The binder covers a largely helical face of a DUF86 domain-containing protein from a marine sediment metagenome, where charged and polar side chains surround a few exposed leucines. It is a 93-residue minibinder that meets this surface mainly through its third and fourth helices. All structures and binding effects here are computed and would need testing at the bench.

Target: MAEQKALQKLLEQLEEHLLTIDQMSFTLEELLSSIDIQHLIERRLQLSIEICIDIASHVAAEKKLPGRERAADVFLLLGKHKIIDEKLAEKLARAVGFRNILIHEYAKINHHLVYHYYEQDLDDLRKFAQQIGNKFL

Starting binder: QRLTLEEFLELLERHLPNASEEDMELIEEYFRRFQRSMEEGGDDATALAVQVARAALRAARNGNFYAYWSFALPFFPWRRRWRRRRRRRRAAA

In silico complex, binder last:
């Protein structure tokens, strides 16, 4: 039950970050031509994905999922154990790769992919939050 | 596609059944302002949509928190679709 409060806090933090992204309004052309927009959306996407990783890690540890110590990707672990849909788990695992590029390989950032996350793939982060919330809250 | 006020209230009641009357009134007020902004072509429609979501999140913290995510999923794709419609109208003018 104390873990449910911690999990709820993480889900609230995720939604607050997603809402900051939803408040932005720009076209692809504006993203490509503005370093300020690029930096802001990339940081907000990075932080949102990191909160999803924190949520998934919290769940894996709290439920003591078999194989969690050896898992290469925590979302794939959650999918394997039917905590989230396996197709959603694969999408979130790809989001981890995207987040790693944002942090470590800035010159390789694909701004068309950034725009795709801004336009569409936040829904996958919200689906993750919903599946976690429905299962554990 | 644009939600009517009635469709929006039904969505709220389905997903936030225990929200206080005060929280529901706040959410309705923000949604009404959002609809007006969309109809008038106002630049604040996105901000008002976020205010709807923040008010709903606040209402859900008072005992309905996990239901919020069921509400947020249907609401956010609709808002992004609405932003795309607005961009098309501007481009056509």
């Amino acid at each position: 039950m104390a873990e449910q409060k911690a999990l709820q806090k993480l889900l609230e933090q995720l939604e607050e970050h997603l809402l900051t992204i939803d408040q932005m309004s720009f076209t692809l052309e504006e993203l490509l031509s503005s370093i300020d927009i690029q930096h802001l959306i990339e940081r907000r996407l990075q932080l949102s994905i990191e909160i999803c990783i924190d949520i998934a890690s919290h769940v894996a540890a709290e439920k003591k999922l078999p194989g969690r110590e050896r898992a290469a990707d925590v979302f794939l672990l959650l999918g394997k154990h039917k905590i989230i849909d396996e197709k959603l788990a694969e999408k979130l695992a790809r989001a981890v790769g995207f987040r790693n590029i944002l942090i470590h390989e800035y010159a390789k950032i694909n701004h068309h992919l950034v725009y795709h996350y801004y336009e569409q793939d936040l829904d996958d982060l919200r689906k993750f939050a919903q599946q976690i919330g429905n299962k554990f809250l | 596609q644009r939600l009517t006020l009635e469709e929006f209230l039904e969505l709220l009641e389905r997903h936030l059944p225990n929200a206080s009357e005060e929280d529901m009134e706040l959410i309705e007020e923000y949604f009404r302002r959002f609809q007006r902004s969309m109809e008038e072509g106002g630049d604040d429609a996105t901000a008002l949509a976020v205010q709807v979501a923040r008010a709903a999140l606040r209402a859900a913290r008072n005992g309905n928190f996990y239901a919020y995510w069921s509400f947020a999923l249907p609401f956010f794709p609709w808002r992004r679709r609405w932003r795309r419609r607005r961009r098309r109208r501007r481009a056509a003018a």

Substitutions always refer to the binder.

## Design 1: L73R

L73R, in helix 4, is predicted to destabilize the complex. The leucine lies against target R126, K127 and Q130. In a shifted pose, the arginine forms a salt bridge with D22 but loses K127 and Q130 and puts its charge beside R126, probably an unfavorable trade.

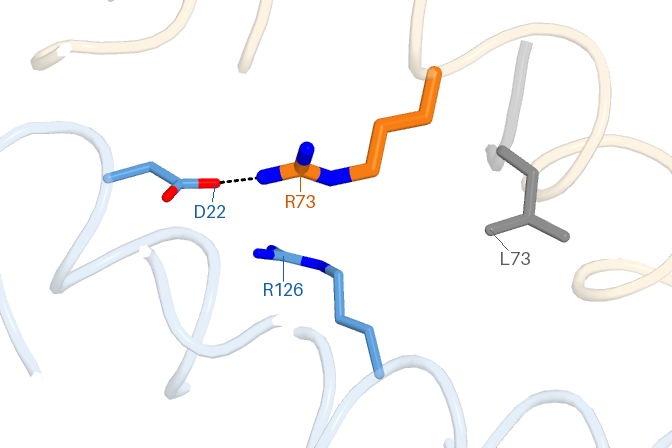
L73R near target D22 and R126, with the old binder overlaid on the new pose (old side chain gray, new orange, target residues blue). The close-ups each come from a single predicted structure, whose polar contacts are dashed; the text goes by what most predictions agree on, which may be fewer bonds.

## Design 2: F65M, S70R, R80E

Together, F65M, S70R and R80E in helix 4 are inferior by the score. M65 keeps target Q8, E12 and L137 but loses L11, and R70 finds no stable partner. The charge reversal at 80 removes a salt bridge to target D123, a plausible cost, though the pose also moves and no substitution is isolated.

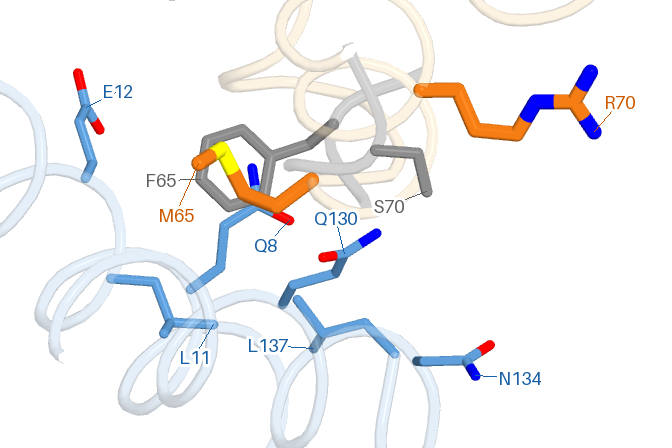
F65M and S70R with target Q8, L11, E12, Q130, N134 and L137.

## Design 3: P77R

With P77R, the binder is predicted to bind more tightly. The proline makes no lasting target contact, and the arginine only grazes target D123. Charge complementarity may help, as may removing a proline from helix 4. This becomes the running best.

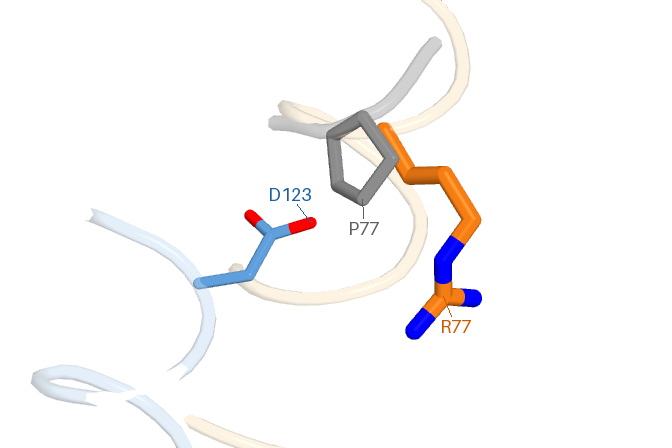
P77R beside target D123.

## Design 4: A47M

A47M, in helix 3, leaves the score essentially unchanged. The alanine brushes target Q23, and the longer methionine settles against nothing on the target. It is not kept.

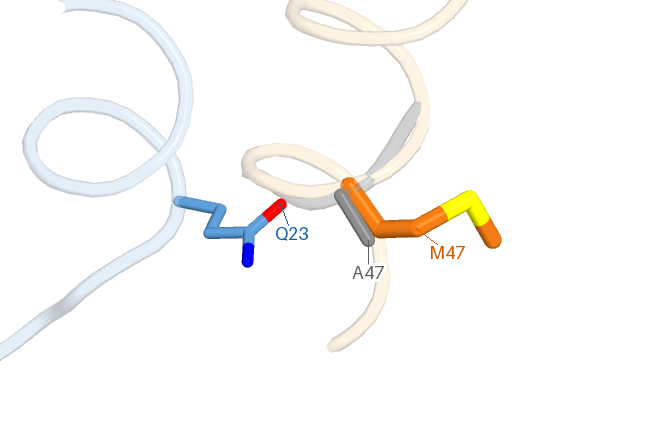
A47M beside target Q23.

## Design 5: F76I

F76I, in helix 4, is predicted to weaken binding. The phenylalanine spans target L19, D22 and R126, whereas isoleucine reaches only R126. The shorter, branched side chain apparently cannot cover the same ground as the ring.

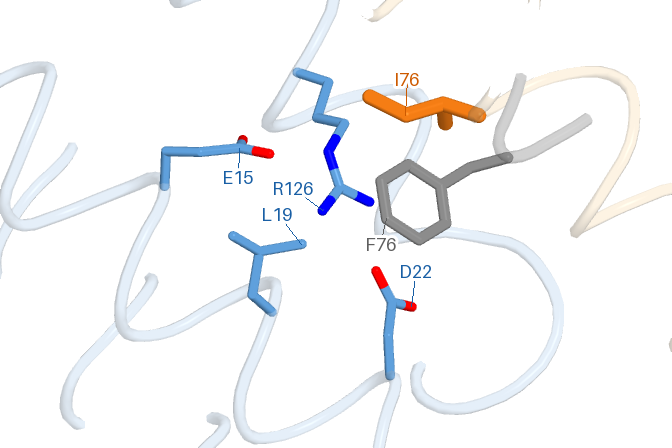
F76I with target E15, L19, D22 and R126.

## Design 6: Y68A

Y68A, also in helix 4, is far inferior by the score. The tyrosine rests against target E15 and hydrogen-bonds to it. Alanine offers neither ring nor hydroxyl, and the binder can no longer be placed reliably, suggesting that Y68 is an anchor.

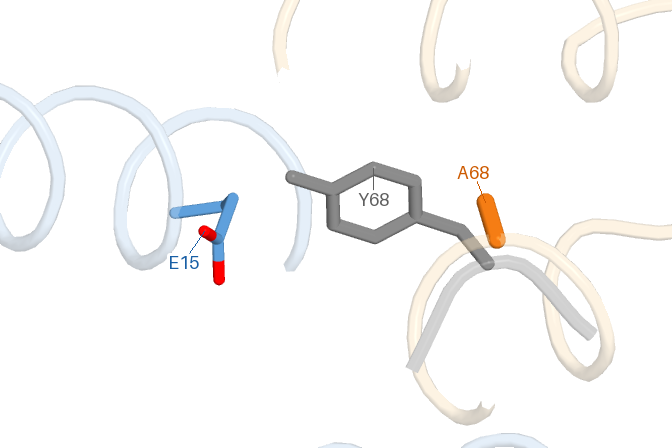
Y68A beside target E15.

## Design 7: F65L

F65L, at the start of helix 4, is predicted to stabilize the complex. Leucine keeps target Q8 and E12 and exchanges L11 for L137, while binder W69 gains a hydrogen bond to E15. A compact hydrophobic side chain may fit more easily here. The running best now carries F65L and P77R.

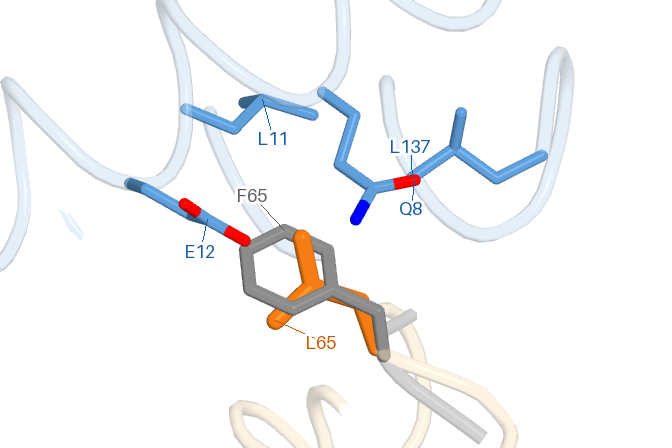
F65L with target Q8, L11, E12 and L137.

## Design 8: T46S

T46S, in helix 3, scores about level with the running best. Both side chains touch target Q23, so the threonine methyl seems dispensable. T46 stays for now.

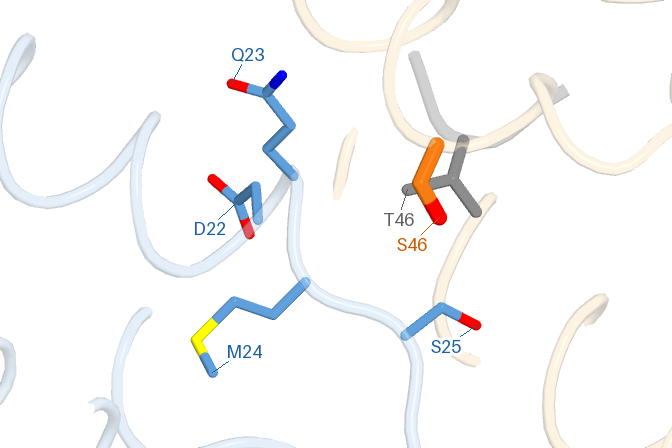
T46S with target D22, Q23, M24 and S25.

## Design 9: R54L, R61N, L65E

The combination of R54L, R61N and L65E is predicted to bind much more weakly. R54 in helix 3 and R61 in the following loop form salt bridges with target E16 and E12. Both positive charges go, and a negative one replaces the leucine beside E12. Electrostatics could explain the loss, but the model yields no dependable pose to check.

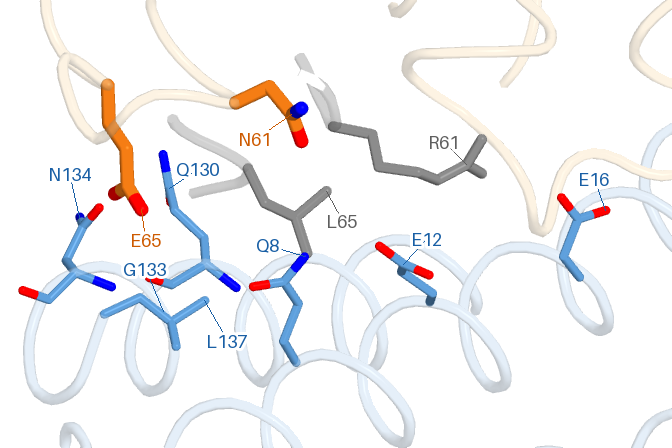
L65E and R61N overlaid on the earlier pose, with target Q8, E12, E16, Q130, G133, N134 and L137.

## Design 10: R54M, Y66F, R80Q

R54M, Y66F and R80Q together are far inferior by the score, and the pose becomes uncertain. The neutral replacements cannot reproduce the salt bridges from R54 to target E16 and from R80 to D123. Y66, lying on target G133 and L137, loses its hydroxyl. The blame cannot be apportioned.

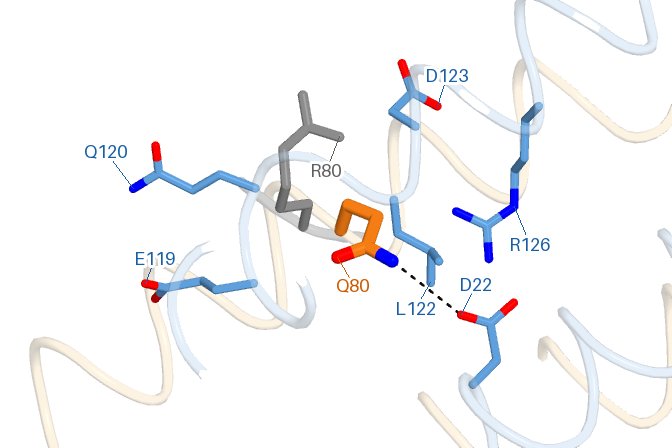
R80Q with target D22, E119, Q120, L122, D123 and R126.

## Design 11: A53S, Y66F, W69H

A53S, Y66F and W69H are predicted to destabilize the complex severely, leaving no reliable placement. In helix 4, W69 covers target L11, E15, R126, A129 and Q130, a patch that may suit the smaller, polar histidine poorly. However, the hydroxyl added near target L19 at 53, or removed at 66, could also contribute.

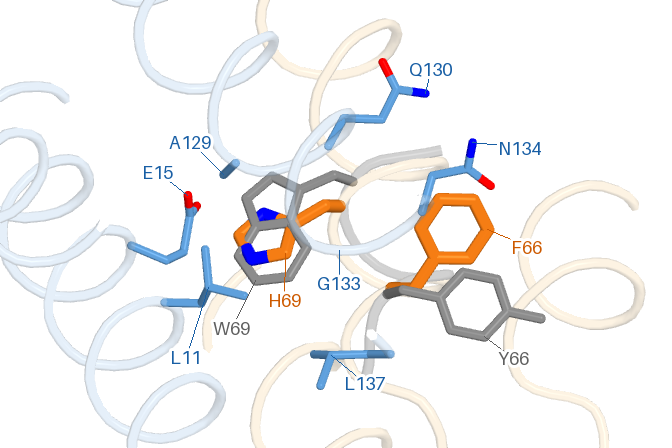
W69H and Y66F with target L11, E15, A129, Q130, G133, N134 and L137.

## Design 12: L57Y

With L57Y in helix 3, predicted binding is much weaker. The leucine only skims target E15 and E16. Tyrosine reaches E12 and hydrogen-bonds to it, but binder R61 and L65 both lose E12, including the R61 salt bridge. The larger ring seems to displace its neighbors.

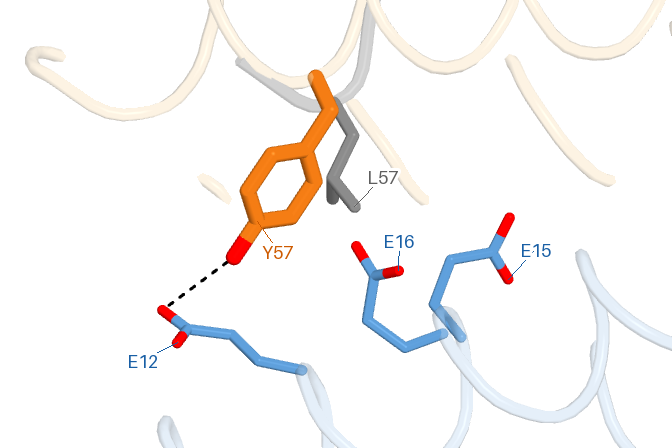
L57Y with target E12, E15 and E16.

## Design 13: R84K

R84K, late in helix 4, makes no appreciable difference to the score. Arginine rests on target Q120, while lysine keeps the charge and lightly touches E119 and Q120. The running best is unchanged.

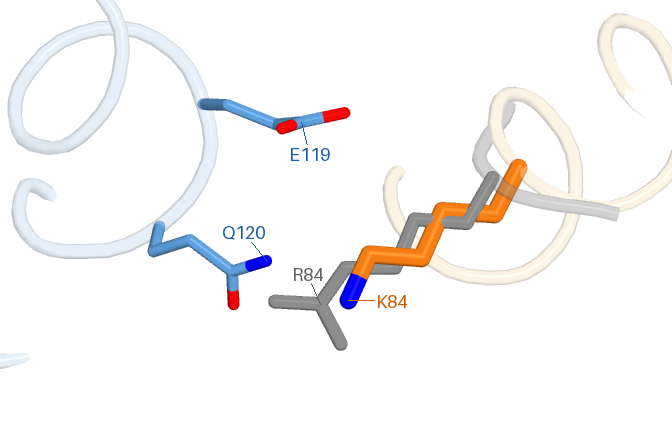
R84K near target E119 and Q120.

## Design 14: T46S, W69F, R85A

Combining T46S, W69F and R85A is superior by the score. F69 retains target E15, R126, A129 and Q130, giving up L11 and the hydrogen bond to E15. Binder Y66 trades L137 for Q130 and N134, and R61 lets go of E12. S46 still touches Q23, and position 85 has no stable target contact either way. T46S alone was neutral, which points toward the other substitutions without separating them. All three enter the running best.

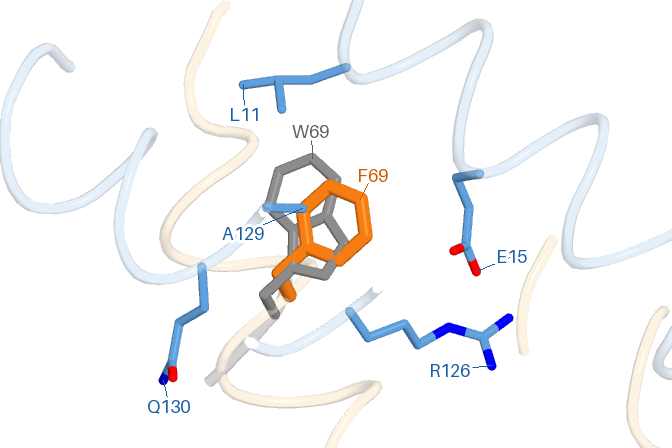
W69F with target L11, E15, R126, A129 and Q130.

## Design 15: A53M, L65N, R84Q

A53M, L65N and R84Q together are predicted to bind far more weakly. Positions 53 and 84 remain in marginal contact with the target, but the polar N65 abandons the leucine's contacts with target Q8, L11 and E12. That is a likely cause, although added bulk at 53 may matter too.

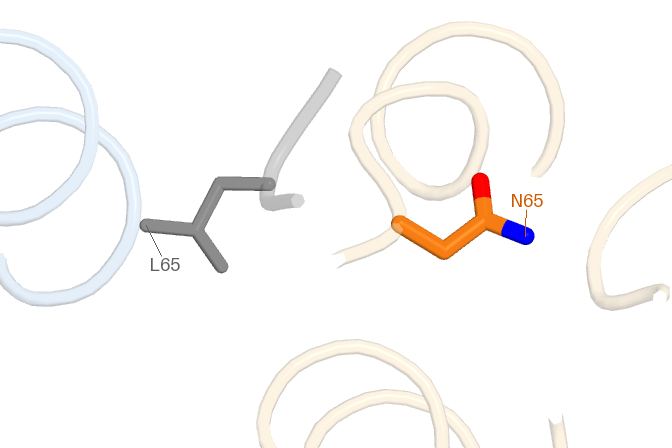
L65N, with the old binder overlaid on the new pose.

## Design 16: L65R

L65R alone is far inferior by the score. Arginine keeps target Q8 and forms a salt bridge with E12, but leaves L11. Further along helix 4, F69 loses target R126, and the hydrogen bonds from S70 to Q130 and R83 to Y118 disappear. An ion pair appears to be a poor exchange for hydrophobic packing here.

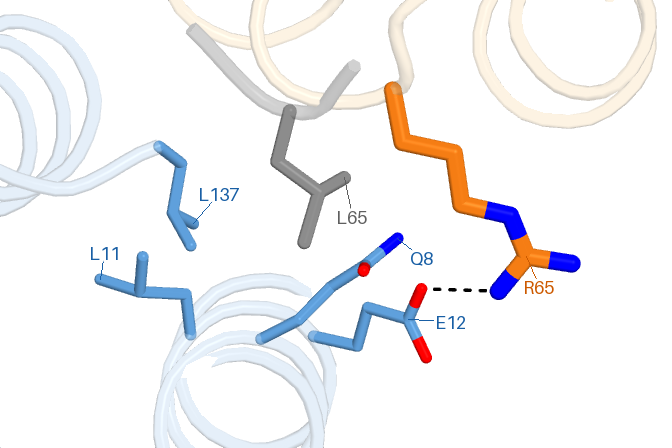
L65R with target Q8, L11, E12 and L137.

## Design 17: N64F

N64F, in the loop before helix 4, is predicted to destabilize the complex greatly. The asparagine has no persistent target contact and the variant has no trustworthy pose, so contacts offer no explanation. N64 may instead help shape the binder's turn.

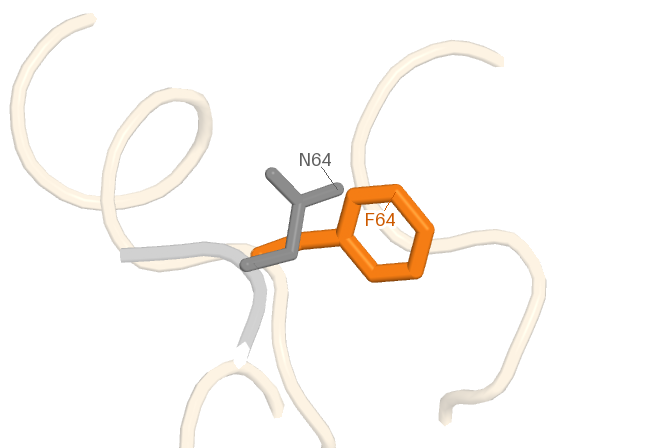
N64F in the binder.

## Design 18: A53L

A53L, in helix 3, is predicted to bind much more weakly. Leucine sits more fully against target L19 than alanine does, but binder S46 loses Q23, and both L73 and the R77 salt bridge lose D123. The extra bulk probably pushes other parts of the interface out of position.

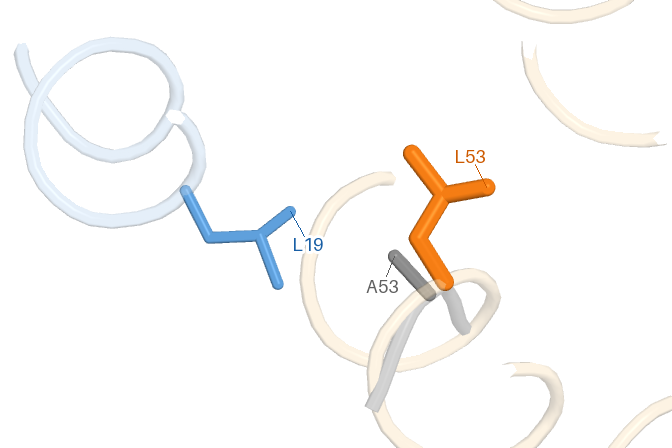
A53L beside target L19.

## What the target asks of a binder

Design 14 is the best overall, carrying T46S, F65L, W69F, P77R and R85A. It is far superior to the start by the score, with a confidently modelled interface.

Final binder: QRLTLEEFLELLERHLPNASEEDMELIEEYFRRFQRSMEEGGDDASALAVQVARAALRAARNGNLYAYFSFALPFFRWRRRWRRARRRRRAAA

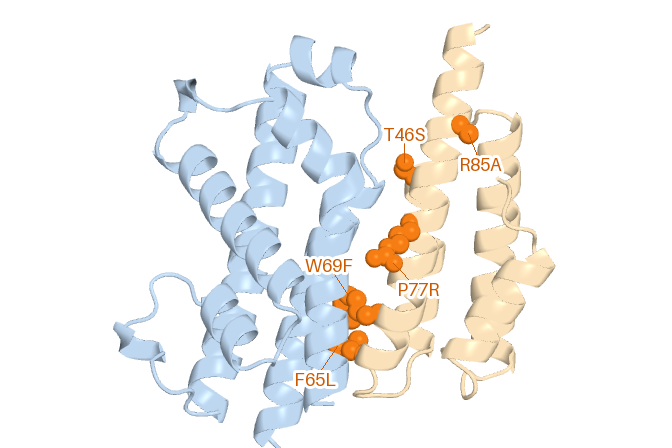
The final complex, with the target pale blue, the binder pale orange and side chains that differ from the start as orange spheres.

The predictions favor a hydrophobic and aromatic strip along binder helix 4. It has leucine at 65 against target Q8, L11 and E12, tyrosine at 68 hydrogen-bonded to E15, and a hydrophobic ring at 69 over R126, A129 and Q130. Leucine at 73 lies by K127, and phenylalanine at 76 spans L19, D22 and R126. Beyond this strip, arginines suit the target's acids: R77 and R80 pair with D123, R79 with D22 and R87 with E119. Helix 3 adds V50 and R54 against target L19.

The predictions argue against charged or polar residues at 65, arginine at 73, trimming the rings at 68 or 76, added bulk at 53 or 57, and phenylalanine at 64. Designs that remove R54 or R80 also fare poorly, though always alongside other substitutions. Positions 46, 47 and 84 tolerate the replacements tried singly. A new salt bridge or hydrogen bond is not enough to improve predicted binding when existing contacts are lost to make it.